An isoleucine in a surface loop, followed directly by two acidic residues, marks the site on a cold shock domain-containing protein from Cryomorphaceae that this nanobody is designed to recognize. All structures and outcomes here are computed, with no affinity measured.

Target sequence: MSADKELRKGKVKFYIDEKLFGFLNDLETDREIYIPVAGLIDEIRKNDIVSYREVDGTNGPEAIDVKITKL

Starting nanobody, numbered sequentially rather than by an antibody scheme: QVQLVESGGGLVRTGGSLRLSCAASGSTSGLAPFKWYRQAPGLQREWIATILSTGRTFYASSVEGRFTGSRENEETVYLYLNNLEPEDTAVYYCEVYSRDDERWYWGQGTQVTVSS

Predicted complex (target, then binder):
């Protein structure tokens, strides 16, 4: 169930509205995580600090429940 | 708690149009994006649109140019379905995130049937 995934924090590297995707870097591990449009709770832009959960997507790990948060 | 009700589905001819509504009730403060999904018989549920709290919208490529989402207010969104094809036949669902409850809520769905 999606609620079982650990809530993590990341920093938006970029988000391209016209392409419907972006990436974040996890604040603890520095891993780059794909952000599909379906994963957004909030509108995001470069340098936003977000909370998210990592799930296995079709083409690798992706972020869901992506919302603006504070450090 | 939030309850979602979709409405506006029905039977329409190929090339026709429908307007779907998704209305939230209950504890509706802090609602964030609404999302539209559909599920055709025998297939997995497919994301088709996201409508952010700002009104900004995003669409799956399969419906872009034909479907338009809009947000009337924090509790109500619409999905305009234009130039419908038989392949658009599905149950259409909405989903909304509640910041206050920190969870997603789903509607029961509304049937759209497109005849040739």
């Amino acid at each position: 169930m999606s609620a079982d995934k650990e809530l993590r924090k990341g920093k938006v590297k970029f988000y391209i509205d016209e392409k419907l995707f972006g990436f974040l870097n996890d604040l603890e591990t520095d891993r780059e995580i794909y952000i599909p449009v379906a994963g957004l709770i909030d509108e995001i832009r470069k340098n936003d600090i977000v909370s998210y959960r990592e799930v296995d997507g079709t083409n690798g790990p992706e972020a869901i429940d992506v919302k603006i948060t504070k450090l | 708690q939030v309850q979602l009700v979709e409405s506006g589905g029905g039977l329409v001819r190929t090339g026709g149009s429908l307007r779907l509504s998704c209305a939230a009730s209950g504890s509706t403060s802090g609602l964030a994006p609404f999302k539209w999904y559909r599920q055709a018989p025998g297939l997995q549920r497919e994301w088709i649109a996201t409508i952010l709290s700002t009104g900004r919208t995003f669409y799956a490529s399969s419906v872009e140019g034909r479907f338009t989402g809009s947000r009337e207010n924090e509790e109500t969104v619409y999905l305009y379905l234009n130039n419908l094809e038989p392949e658009d036949t599905a149950v259409y669902y909405c989903e909304v995130y509640s910041r206050d409850d920190e969870r997603w809520y789903w509607g029961q769905g509304t049937q759209v049937t497109v005849s040739s």

In the starting model, the binder's P33, Y97 and W104 gather around that isoleucine, target I41. The binder's CDR2 and CDR3 arginines meet the target's acidic D17, D42 and E43.

The first swap, T50→I, replaces a CDR2 threonine that only grazes target V37. Once it is made, the predicted interaction is greatly strengthened. I50 lightly contacts both V37 and L40, while binder R99 gains a hydrogen bond to the I41 backbone and R56 stops packing against D17. A nonpolar side chain probably suits these aliphatic neighbors, though such light contact hardly explains so large a gain. This variant becomes the working design.

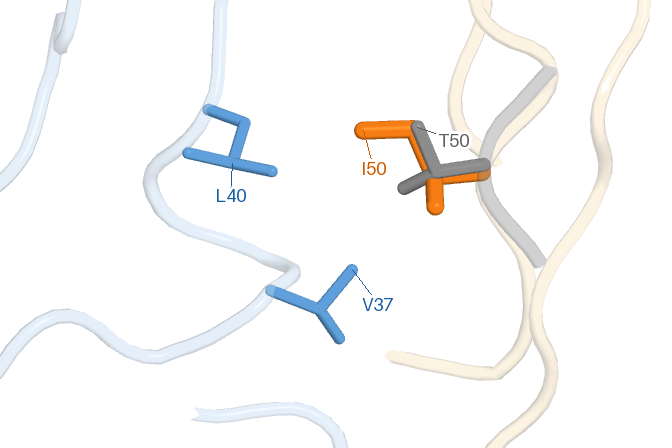
T50→I beside target V37 and L40, with the old side chain in gray, the new one in orange and target residues in blue. Here and below, any dashes link polar atoms that lie close in one sampled model; the discussion ignores those that don't recur across predictions.

S53→R + R56→N alters two CDR2 positions: S53 has no steady target contact, while R56 forms salt bridges with D17 and E43. With both included, the binder is expected to outbind the working design. R53 forms a salt bridge with D42, and N56 hydrogen-bonds to E43 while still resting against it. The positive charge may be better placed near D42, although the two effects are not separated here. Both swaps are kept.

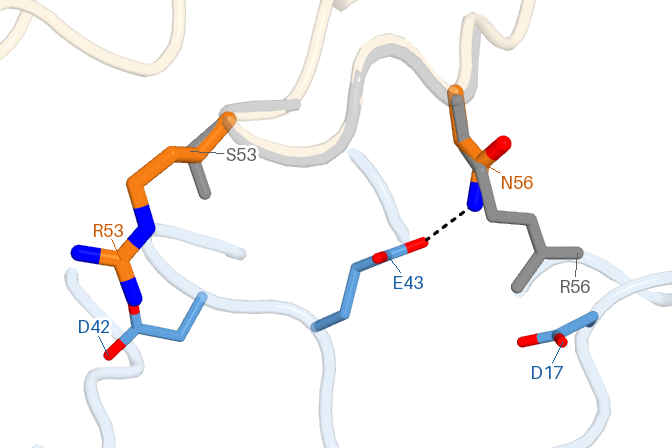
S53→R + R56→N with target D17, D42 and E43.

L52→K + F58→W changes the CDR2 leucine lying against target E43 and the phenylalanine covering L20 and V37. The model suggests that the pair severely hinders recognition. No reliable binding arrangement emerges, so neither swap can be singled out, and both are dropped.

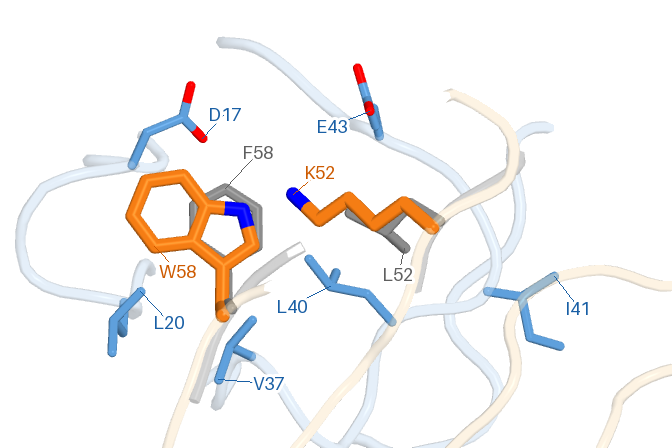
L52→K + F58→W with target D17, L20, V37, L40, I41 and E43.

F58→S, on its own, removes the ring that covers L20 and V37. Next to the working design, this variant is predicted to bind worse. Serine only brushes those two residues, probably leaving their nonpolar surface poorly covered. F58 stays.

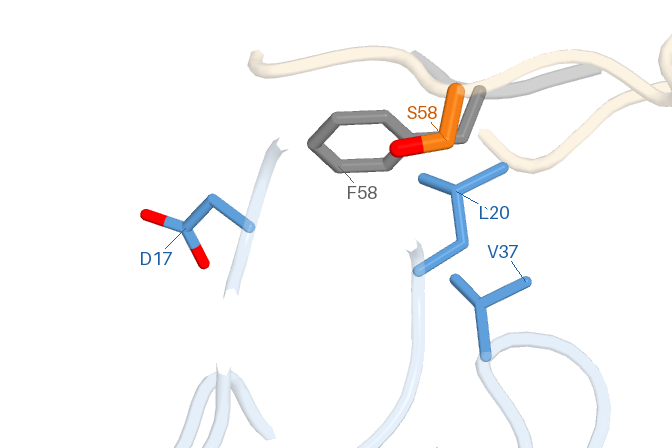
F58→S with target D17, L20 and V37.

P33→V + E102→Q replaces the CDR1 proline against target I41 and a CDR3 glutamate that, in the working design, forms a salt bridge with K67. The pair sharply reduces predicted affinity and is discarded. V33 still meets I41, and I50 gains contact with A38, but Q102 has no steady partner. The R53–D42 salt bridge, N56's packing against E43 and R99's backbone hydrogen bond also disappear. Losing either the charge or proline's rigidity could unsettle the interface.

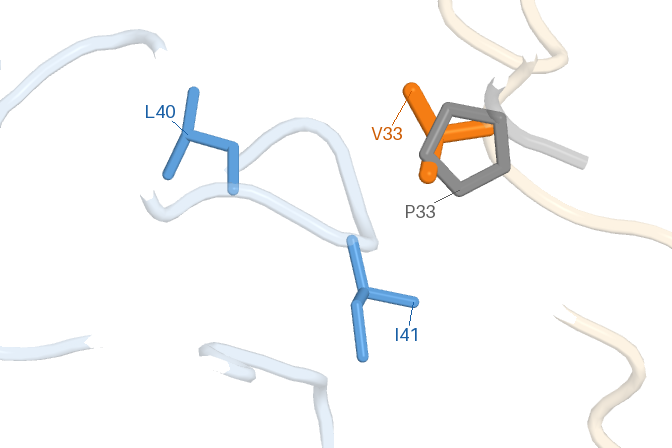
The P33→V swap of this pair, with target L40 and I41.

F58→L puts an aliphatic side chain in place of the ring over L20 and V37. With this swap, the modelled interaction is badly undermined, and it is not kept. Leucine still contacts both residues and framework W47 reaches L20, but N56 no longer packs against E43. Since leucine fares worse than serine, hydrophobicity alone does not appear to satisfy this position.

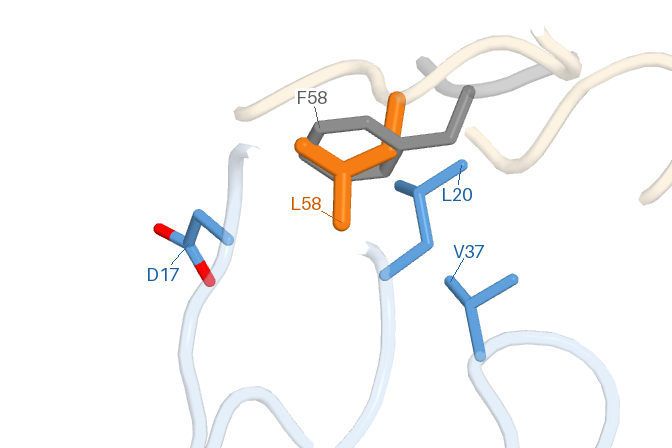
F58→L with target D17, L20 and V37.

E102→K reverses the charge of the binder residue paired with target K67. As long as it is included, the binder is expected to fall far short of the working design. The model finds no dependable placement, plausibly because an attraction has become a repulsion between two lysines. This fits the earlier result with neutral glutamine, and E102 is retained.

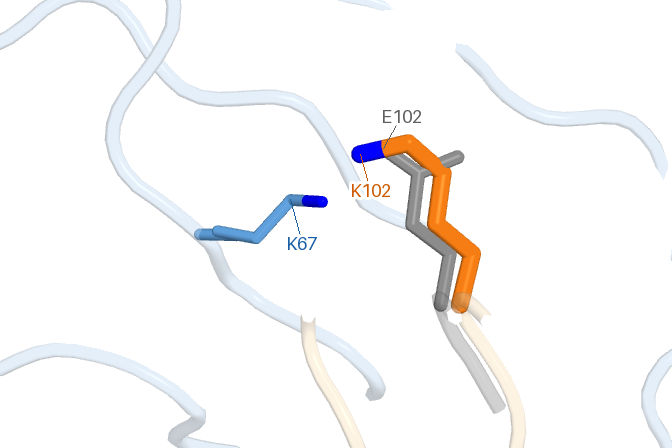
E102→K near target K67, with the variant laid onto the earlier design's pose.

F58→V sets a short, branched side chain where the ring meets L20 and V37. The model suggests that this strongly impairs recognition, and it yields no trustworthy complex. Together with serine and leucine, the result points to a preference for phenylalanine's broad, flat shape, so F58 remains.

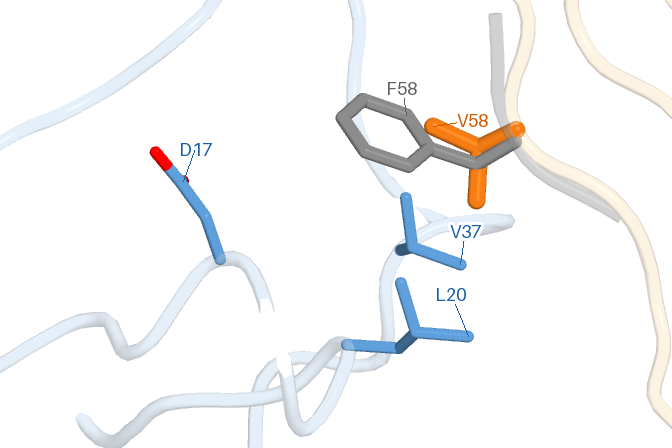
F58→V with target D17, L20 and V37, the variant laid onto the earlier design's pose.

Y59→A trims a CDR2 tyrosine that has only marginal contact with target L20. Compared with the working design, the variant is predicted to bind less well and is set aside. Alanine keeps the same faint contact, so the interface does not explain the decline. The tyrosine may instead support the binder's own structure.

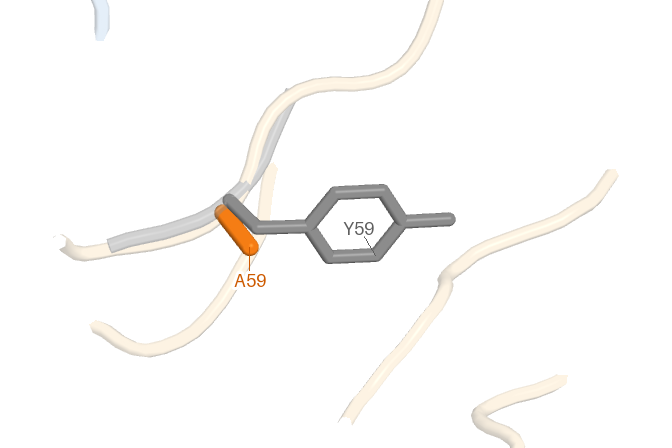
Y59→A, with no target residue close enough to be drawn.

P33→M exchanges the compact proline against I41 for a long, flexible side chain. The swap greatly lowers predicted affinity, and the binder's position becomes uncertain. Proline may both fit the available space and hold CDR1 in shape, which would also be consistent with the valine-containing variant. P33 is kept.

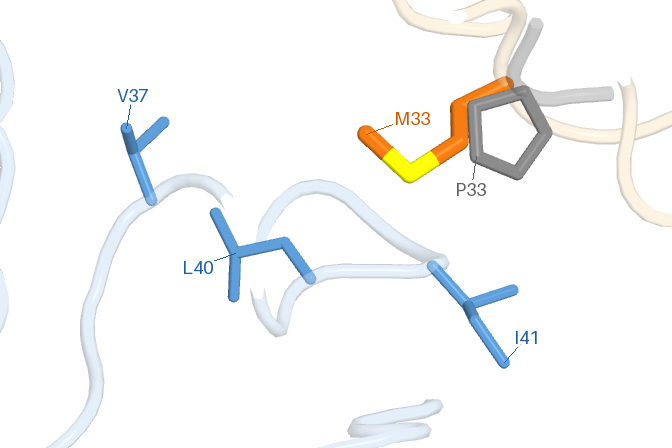
P33→M with target V37, L40 and I41.

A32→G + R53→K changes a CDR1 alanine that skims I41 and the arginine paired with D42. Once both are made, the computed interaction is much weaker, and neither is carried forward. G32 and K53 have no steady target contacts, and N56's packing against E43 and R99's bond to the I41 backbone are lost. Lysine may not reproduce arginine's reach and hydrogen bonding, or glycine may loosen CDR1.

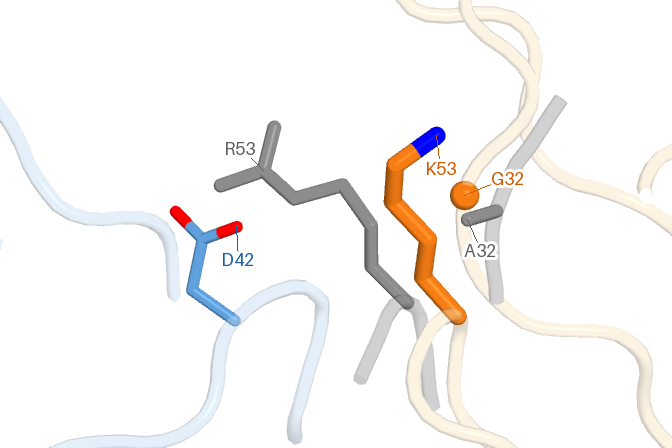
A32→G + R53→K with target D42.

L52→S shortens the side chain lying against target E43 and makes it polar. With serine here, the binder is expected to underperform the working design by a wide margin, so the swap is rejected. No credible binding arrangement is found, suggesting that the position needs nonpolar bulk despite its acidic neighbor.

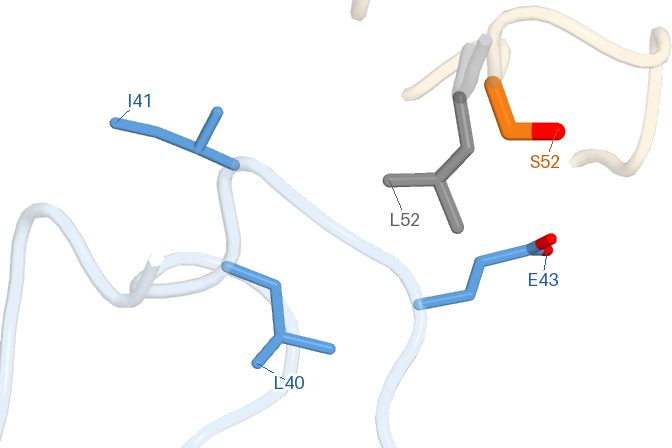
L52→S with target L40, I41 and E43.

L52→F gives the same E43-facing position an aromatic ring. The model suggests that this enhances recognition. F52 lies against L40, D42 and E43, probably covering more of the target loop than leucine can. Nearby, W47 gains contact with L20, F58 trades V37 for D17, and T54 stops packing against E43. F52 joins the working design.

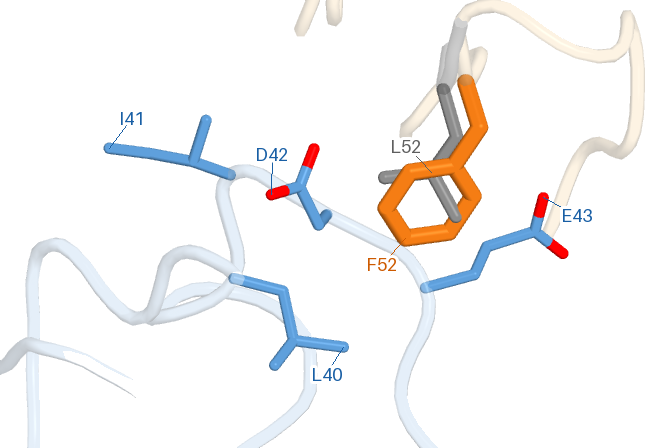
L52→F with target L40, I41, D42 and E43.

N56→R restores the original arginine in place of an asparagine that hydrogen-bonds to and rests against E43. Next to the working design, this variant is predicted to bind about equally well. R56 regains salt bridges with D17 and E43, whose benefit may be offset by the cost of ordering and desolvating a long, charged side chain. This hints that R53 drove the earlier paired gain, although the background now differs. N56 stays.

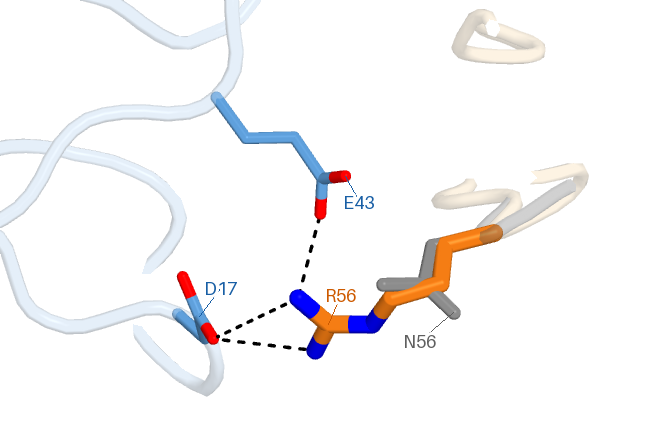
N56→R with target D17 and E43.

K35→R + F52→W enlarges both the CDR1 lysine bonded to the target's A38 backbone and the ring against L40, D42 and E43. The pair markedly reduces predicted affinity and is dropped. R35 keeps the hydrogen bond and W52 adds contact with I41, while N56 loses its packing against E43. Either larger residue could be crowding the interface, and touching more of the target evidently does not ensure a better fit.

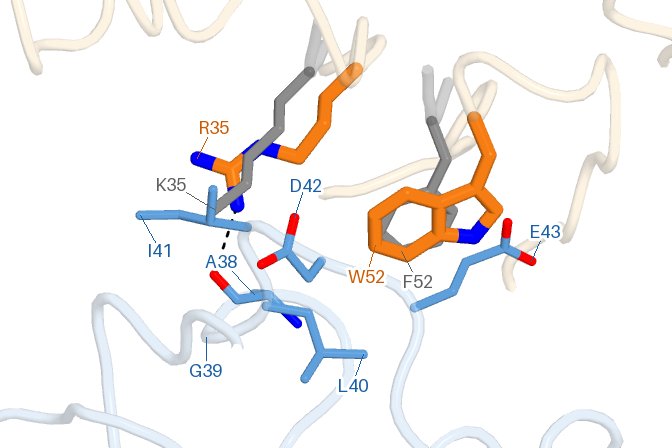
K35→R + F52→W with target A38, G39, L40, I41, D42 and E43.

F52→L + F58→K removes two CDR2 rings, one against L40, D42 and E43 and the other against D17 and L20. Once they are replaced, the predicted interaction is weakened. L52 reaches only E43, and K58 lies along L20 and V37 without forming a salt bridge to D17. T54 regains packing against E43, while W47 loses L20. Undoing the favorable F52 swap could account for the decline, leaving the effect of K58 unresolved. Neither is kept.

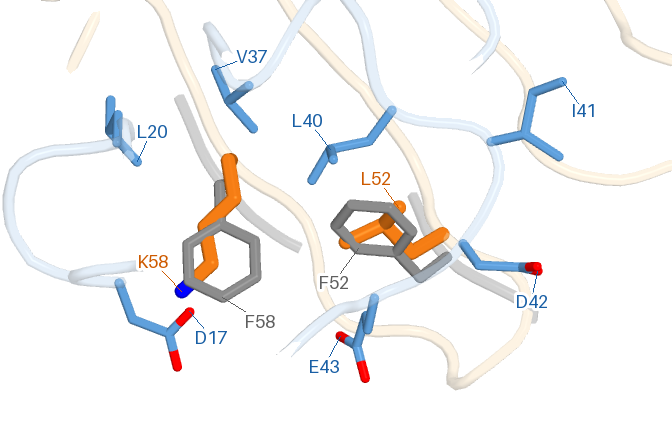
F52→L + F58→K with target D17, L20, V37, L40, I41, D42 and E43.

The best design overall carries T50→I + L52→F + S53→R + R56→N. Its modelled interface is confident, and it is predicted to bind far better than the starting nanobody.

Final sequence: QVQLVESGGGLVRTGGSLRLSCAASGSTSGLAPFKWYRQAPGLQREWIAIIFRTGNTFYASSVEGRFTGSRENEETVYLYLNNLEPEDTAVYYCEVYSRDDERWYWGQGTQVTVSS

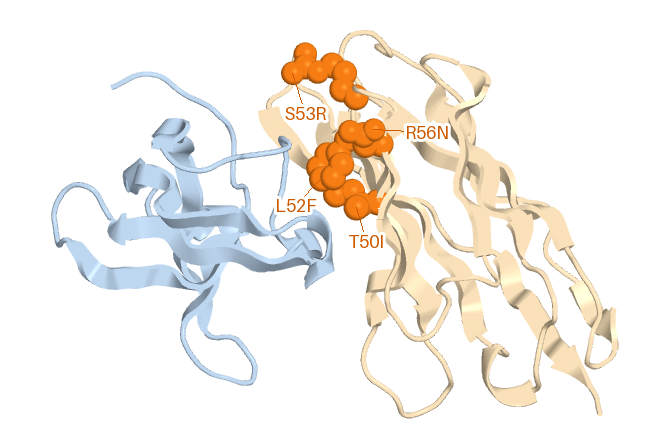
The final complex, with the target in pale blue, the binder in pale orange and side chains that differ from the start as orange spheres.

For this target, the predictions favor close nonpolar cover bordered by polar contacts. Target I41 is enclosed by the binder's P33, Y97 and W104, and framework W47 lies across L20, V37 and A38. Position 50 does better with isoleucine than threonine. Phenylalanine is preferred both at 52, against L40, D42 and E43, and at 58, against D17 and L20.

Around this core, binder K35 hydrogen-bonds to the A38 backbone, T54 and N56 to E43, Y97 to K67 and W104 to D65, while R99 pairs with D42. Position 56 accepts asparagine or arginine. The predictions also favor keeping R53 near D42 and E102 near K67, although those salt bridges are not among the final model's main contacts. They argue against a positive charge at 102, a small polar residue at 52, and replacing P33, F58 or Y59. Tryptophan at 52 or 58 also warrants caution, though it appears only in paired swaps.